# Reading mutations in a minibinder against tRNA-specific adenosine deaminase

The target is tRNA-specific adenosine deaminase from Pseudomonadota.

Target sequence: MSTEQTDQQWMRQALDLAQHAADLGEVPVGALVVLDGQIIGRGWNRPITGHDPCAHAEVIALREAALAVQNYRLVNADLYVTLEPCMMCAGAIVHARIRRVIYGALEPKAGALSVSFKRSRWRISITSPT

Starting minibinder, the first reference: MIRWLLNAEGMTLEEAREYYRRMAGPEVDVFRADDGRVYVEIPERASYRTRAAVKFGLLYQELRPDFPARVRRFLRRR

Co-folded model of the target and the binder:
Amino acid sequence: MSTEQTDQQWMRQALDLAQHAADLGEVPVGALVVLDGQIIGRGWNRPITGHDPCAHAEVIALREAALAVQNYRLVNADLYVTLEPCMMCAGAIVHARIRRVIYGALEPKAGALSVSFKRSRWRISITSPT
Amino acid sequence: MIRWLLNAEGMTLEEAREYYRRMAGPEVDVFRADDGRVYVEIPERASYRTRAAVKFGLLYQELRPDFPARVRRFLRRR
């Protein structure tokens, strides 16, 4: 299976988490942290239901992953998120040493639908493998 | 206005419209244009919630072939 097909499979699961957020009345964002082909963290957006302004899908997934590996540094892990990370989450991603960020993006073209999975424009240069 | 072509295969225009209205709020419109195609459209100044919800729906239908069934399941909740 190609890297693109594998990234799409992970993104489908992140989208299911986003739907879960929507079912609860939250903005529909889902995220996964993947290390060595395994999901080590999952998150969905829940600042309203969790009464927590920081409870974004990315932050929740990063926290779960860090607990799973017992380290806040998630070296070589990839983050899949259904929407481009906000400024707060970008900071958390850098702090966590995430290798790649794959996020859902759509080009706002008149009459066109296209799906793009983009590696982080700003995370690849900052979180390159060390 | 920002608009995207909507793949409405497997669902009615009304199903698609109700889904996006519930997901993204009142600023979104779903309609069949004069070219016979279906579009989803929002203001350029739409809220973060509205933009995020529309992008989610479009991405979800692209990656999940059973999107119409998922829409109907969602609409039954309320």

All structures and outcomes described here come from computational prediction, and none is an experimental measurement.

## Round 1

Binder Y48, A53 and L58, all in helix 2, pack against target L83, P28 and L106/L113, respectively. What does Y48A/A53P/L58H do?

Prediction: Computed binding goes down, so the reference stays. The binder shifts, A48 only grazes target V27, and H58 keeps L106 but loses L113. Reduced hydrophobic contact and a helix-straining proline are both plausible causes.

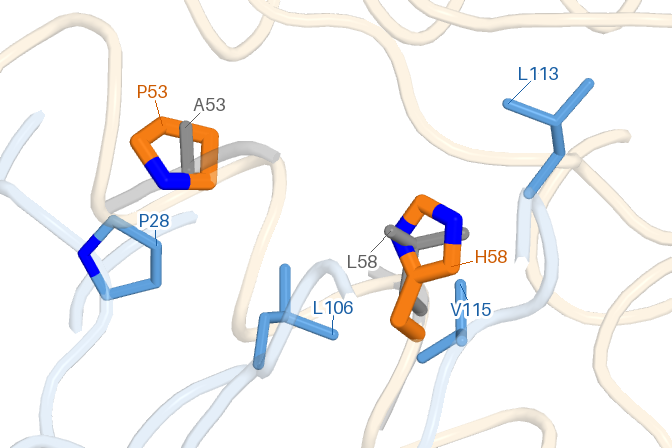
L58H and A53P near target P28, L106 and L113, with old side chains gray, new ones orange and target residues blue. Here and below, any dashes link polar atoms that lie close in one sampled model; some don't hold up in repeat predictions, and the text doesn't count them.

## Round 2

W4 in the binder's first strand rests on target P108, and loop residue R64 forms a salt bridge with target D16. How does W4Y/R64F fare?

Prediction: The effect is positive, and this becomes the reference. Y4 packs against target L106 and L113, while F64 covers R12, L15 and D16. The new packing may outweigh the lost salt bridge, though neither mutation is tested alone.

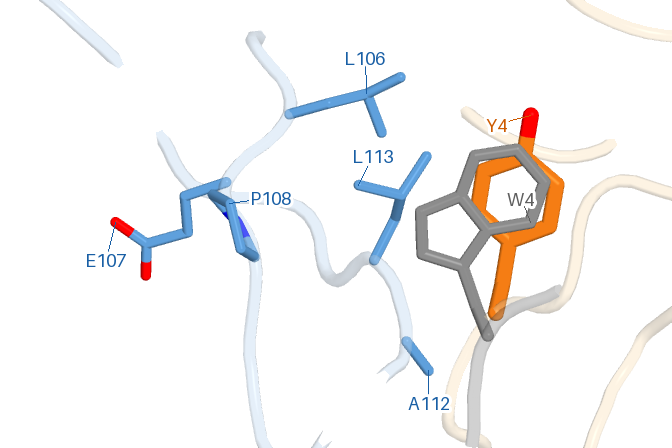
W4Y beside target L106, P108 and L113.

## Round 3

Binder R37 in strand 3 brushes target A110, and A52 in helix 2 lies lightly against target V27, P28 and L83. What follows from R37E/A52D?

Prediction: This is a poorer predicted binder and is set aside. E37 makes no lasting contact, D52 presses on target V27 and L83, and binder Y48 loses L83. A carboxylate probably suits this nonpolar patch badly.

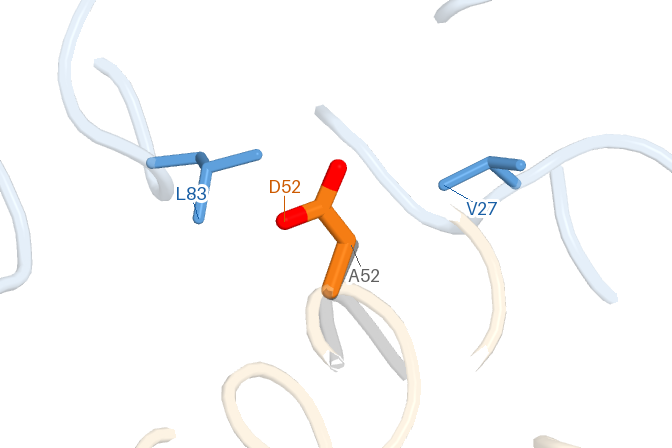
A52D next to target V27 and L83.

## Round 4

Binder R3 makes a backbone hydrogen bond with target L113. R49 packs on target V27 and hydrogen-bonds to the G25 backbone, while R77 pairs with target D23. What is the effect of R3K/R49L/R77Y?

Prediction: Computed binding falls sharply, and the reference stands. K3 keeps the backbone bond, L49 retains only V27, and Y77 has no steady partner. Two polar interactions disappear, but that alone does not establish why the drop is so large.

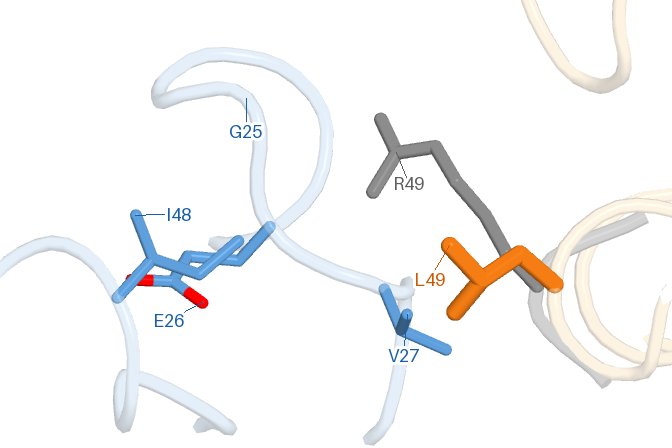
R49L near target G25, E26 and V27.

## Round 5

F56 in the binder's helix 2 sits among target L15, A18, Q19 and P28. F64 covers target R12, L15 and D16, and R3 bonds to L113. How does R3H/F56W/F64Q compare?

Prediction: The effect is strongly negative, so nothing is kept. H3 preserves the backbone bond. W56 trades packing on target L15 for a hydrogen bond to its backbone, and Q64 touches only R12. Poorer coverage of L15 is a likely cause, although both substitutions of R3 have now accompanied large drops.

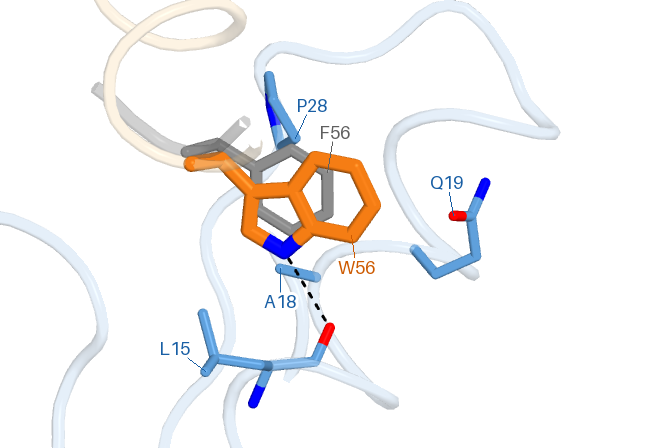
F56W among target L15, A18, Q19 and P28.

## Round 6

Binder E62 in helix 2 has no steady target contact, and R77 forms its salt bridge with target D23. What happens with E62A/R77Q?

Prediction: Computed binding is essentially unchanged, and the reference remains. A62 skims target V115, and Q77 barely reaches D23. The salt bridge seems dispensable, perhaps because water competes for these charges.

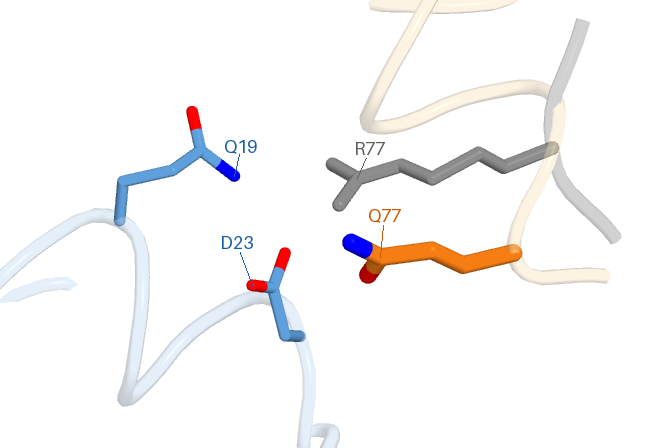
R77Q near target Q19 and D23.

## Round 7

Y60 in the binder's helix 2 packs on target L15, R73 in helix 3 has no stable partner, and R77 still pairs with target D23. What does Y60M/R73A/R77Q do?

Prediction: It gives a better predicted binder, the new reference. M60 keeps target L15, A73 stays out of contact and Q77 grazes D23. Elsewhere, binder Y48 gains target V27, while some contacts with A112 and L113 vanish. Flexible methionine may fit L15 more easily, but the contacts do not clearly explain the gain.

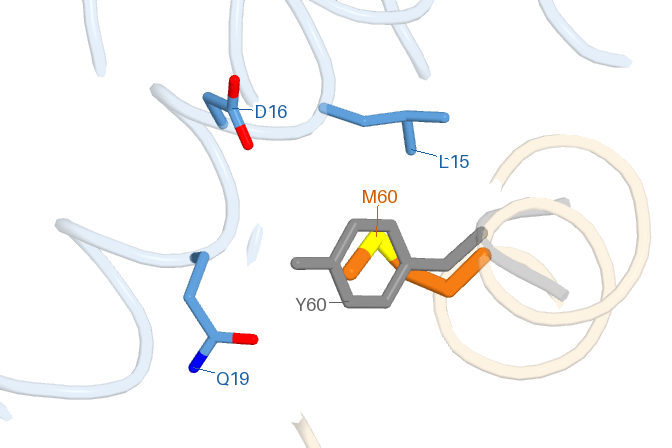
Y60M beside target L15, D16 and Q19.

## Round 8

Binder L59 packs against target L15, G104 and W122, and its helix neighbor M60 also touches L15. How does L59Q/M60I fare?

Prediction: Computed binding goes down, and both mutations are dropped. Q59 contacts target L15 and V115 and hydrogen-bonds to the T82 backbone, while I60 keeps L15. The new bond may not repay the cost of burying a polar amide, and branched isoleucine may also fit the helix less well.

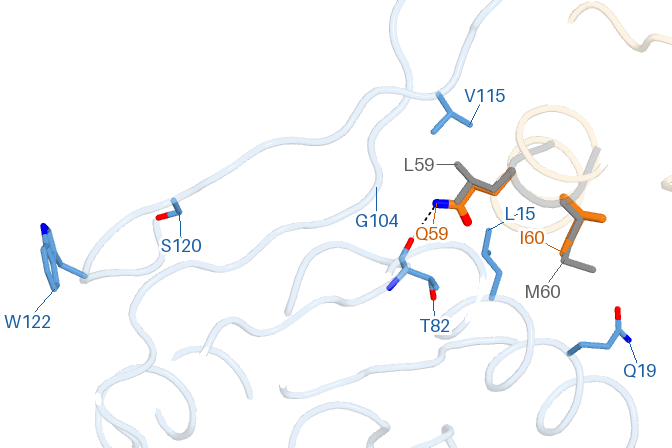
L59Q and M60I near target L15, T82, G104 and W122.

## Round 9

Binder I42 in strand 3 and G57 in helix 2 make no steady target contact. In this reference, E62 forms a salt bridge with target R119. What follows from I42M/G57A/E62A?

Prediction: The effect is positive, and all three are carried forward. None of the new side chains touches the target consistently, so contacts do not account for the gain. Alanine favors helices more than glycine does, and G57A could steady the binding helix, but its contribution is not isolated.

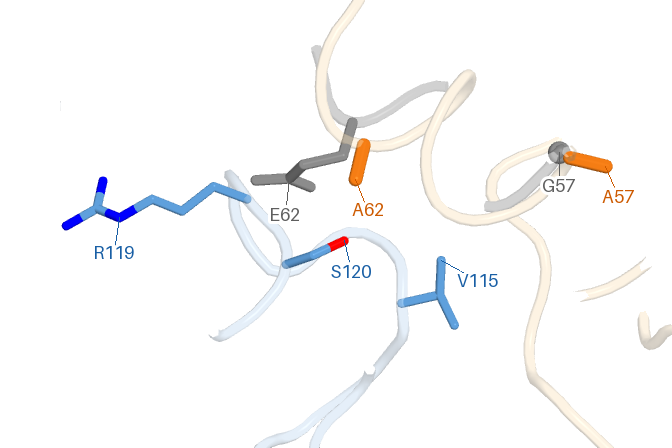
E62A and G57A with target V115, R119 and S120.

## Round 10

Binder L58 lies against target L106, and L59 against target L15 and G104. What is the result of L58I/L59R?

Prediction: This is a much poorer predicted binder, and the reference holds. I58 loses steady contact. R59 keeps both neighbors and adds hydrogen bonds to the backbones of target T82 and G104. As with glutamine in round 8, such bonds seem a poor exchange for leucine, and burying a charge probably adds to the cost.

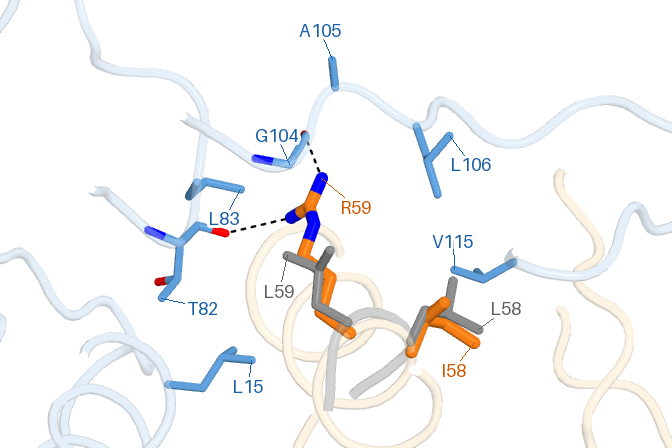
L59R and L58I near target L15, T82, G104 and L106.

## Round 11

Binder loop residue N7 has no steady partner, while R49 touches target V27 and bonds to the G25 backbone. How does N7D/R49D compare?

Prediction: Computed binding holds about level, and the reference is retained. D7 remains out of contact, and D49 keeps target V27 without the hydrogen bond. That bond appears optional, making its loss an unlikely sole explanation for round 4.

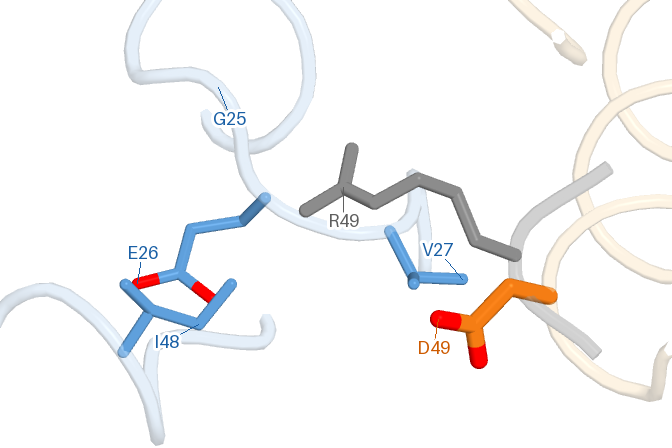
R49D beside target G25, E26 and V27.

## Round 12

Binder A52 lightly touches target V27, P28 and L83, and F74 in helix 3 grazes target Q19 and D23. What does A52P/F74L do?

Prediction: The effect is negative, so neither is adopted. P52 packs on target V27, L74 barely meets Q19, and the binder shifts, with Y48 losing target L83. Both replacements of A52 coincide with that loss, suggesting that alanine leaves room for the tyrosine to settle.

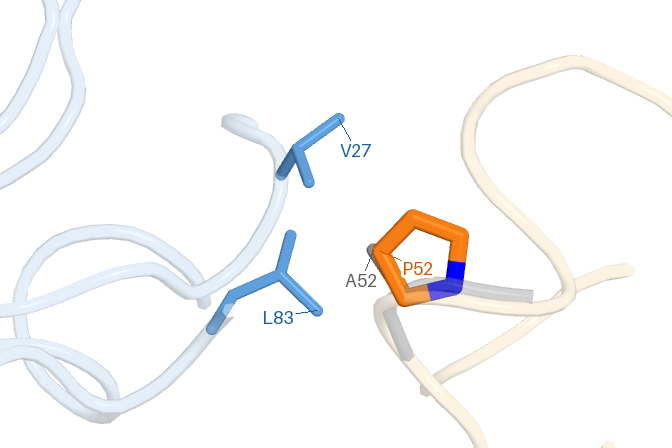
A52P against target V27 and L83.

## Round 13

Binder R49 contacts target G25 and V27, A62 has no steady partner, and F74 skims target Q19 and D23. What happens with R49P/A62M/F74Y?

Prediction: Computed binding scarcely changes, leaving the reference in place. P49 keeps target V27, M62 packs on L113, S114 and V115, and Y74 makes only glancing contacts. Proline is probably tolerated because position 49 lies near the start of helix 2. The added packing brings no net benefit.

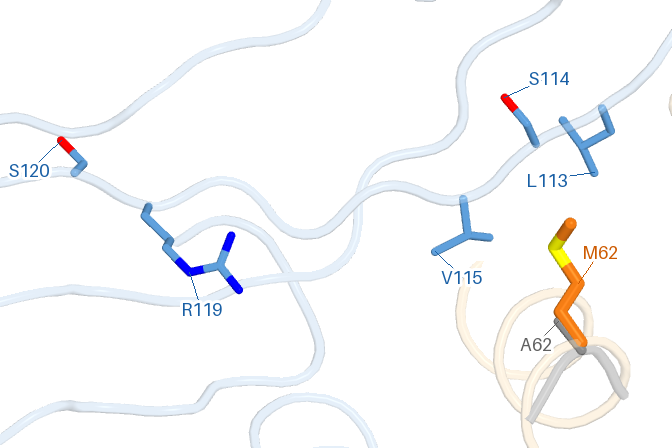
A62M beside target L113, S114 and V115.

## Round 14

In the binder's helix 3, R70 forms a salt bridge with target D16, and F74 brushes target Q19 and D23. How does R70E/F74Q fare?

Prediction: The result is a poorer predicted binder, which is discarded. E70 has no steady contact, and Q74 only grazes target Q19. Reversing the charge that paired with D16 is a likely cause. Losing the ring at binder position 74 may matter too, since leucine also accompanied a decline and tyrosine did not.

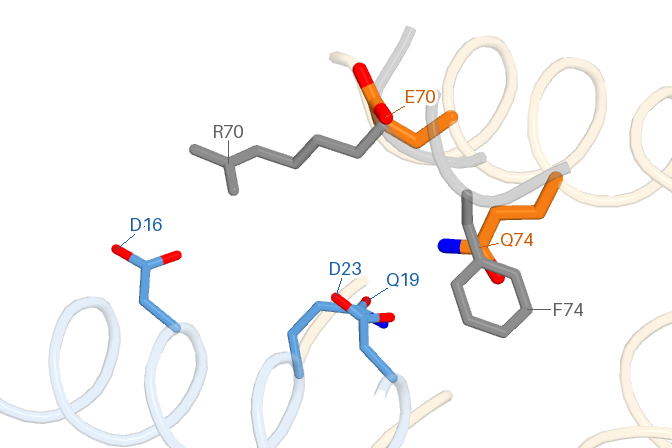
F74Q and R70E near target D16, Q19 and D23.

## Round 15

Binder L5 in strand 1 has no steady target contact, Y19 in helix 1 barely meets target Q19, and A53 packs on target P28. What follows from L5Q/Y19G/A53R?

Prediction: Computed binding drops steeply, and the reference stays. Q5 touches target A112, G19 loses contact, and R53 keeps P28 while bonding to the E26 backbone. The binder shifts, perhaps because arginine crowds a snug site or because removing two hydrophobic side chains loosens its fold.

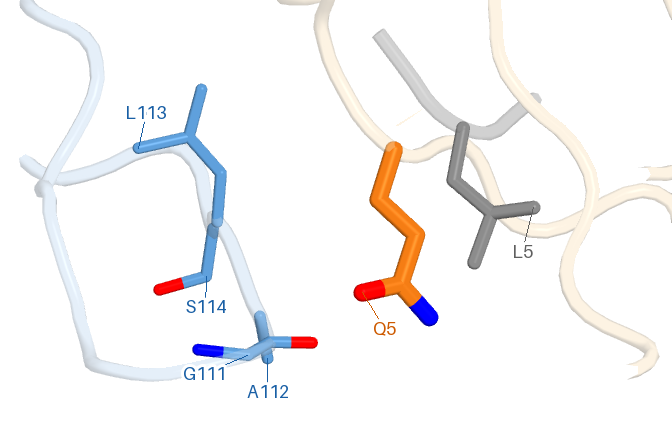
L5Q near target G111, A112 and L113.

## Round 16

Binder Y48 packs on target V27 and L83, K55 in helix 2 on target L83, and F64 on target R12 and L15. What does Y48R/K55R/F64E do?

Prediction: The effect is strongly negative, and the mutations are rejected. The binder shifts, with R48 reaching target N45 and H56, and R55 meeting G104 and L106. E64 lands near the like charge of target D16. Repulsion and the loss of two aromatic anchors probably outweigh the new contacts.

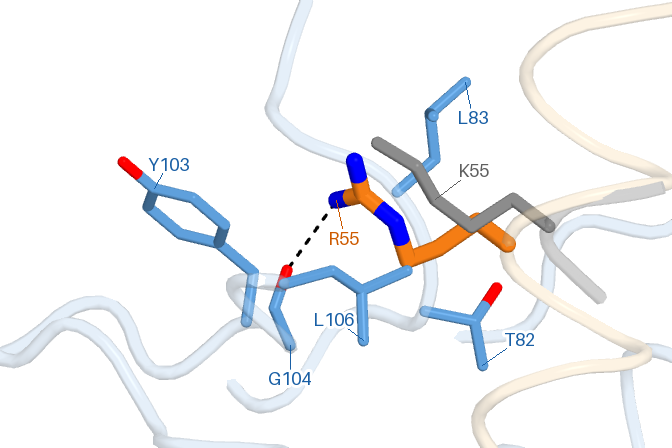
K55R near target L83, G104 and L106.

## What the predictions favor

The best design comes from round 9 and carries W4Y/I42M/G57A/Y60M/E62A/R64F/R73A/R77Q. It is a far better predicted binder than the start, with a confidently modelled interface.

Final sequence: MIRYLLNAEGMTLEEAREYYRRMAGPEVDVFRADDGRVYVEMPERASYRTRAAVKFALLMQALFPDFPARVRAFLRQR

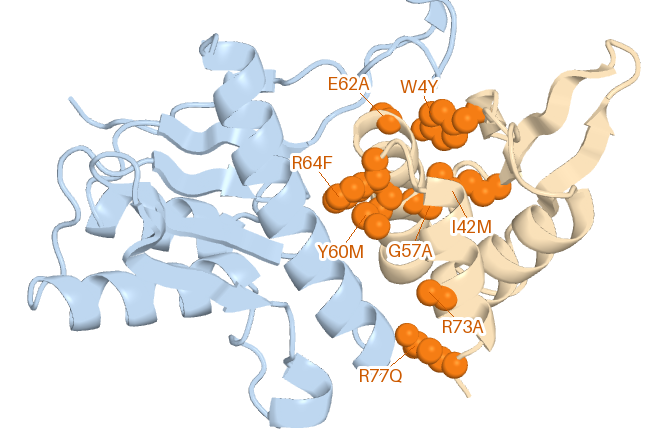
The final complex, with the target pale blue, the binder pale orange and side chains that differ from the start as orange spheres.

The predictions favor hydrophobic coverage of target L15 by binder F56, L59, M60, L63 and F64, with L63 also reaching target Q8, M11 and R12. Around target V27, P28 and L83, they favor aromatic Y48 and small alanines at binder positions 52 and 53. Binder Y4 and L58 cover target L106, and positively charged R70 complements target D16.

Binder positions 49 and 62 tolerate varied side chains, and the salt bridge to target D23 appears optional. Because mutations come in groups, individual preferences remain inferences. The predictions argue against polar or charged residues at binder position 59, acids at 52, 64 or 70, proline at 52 or 53, and trading nonpolar packing for extra hydrogen bonds.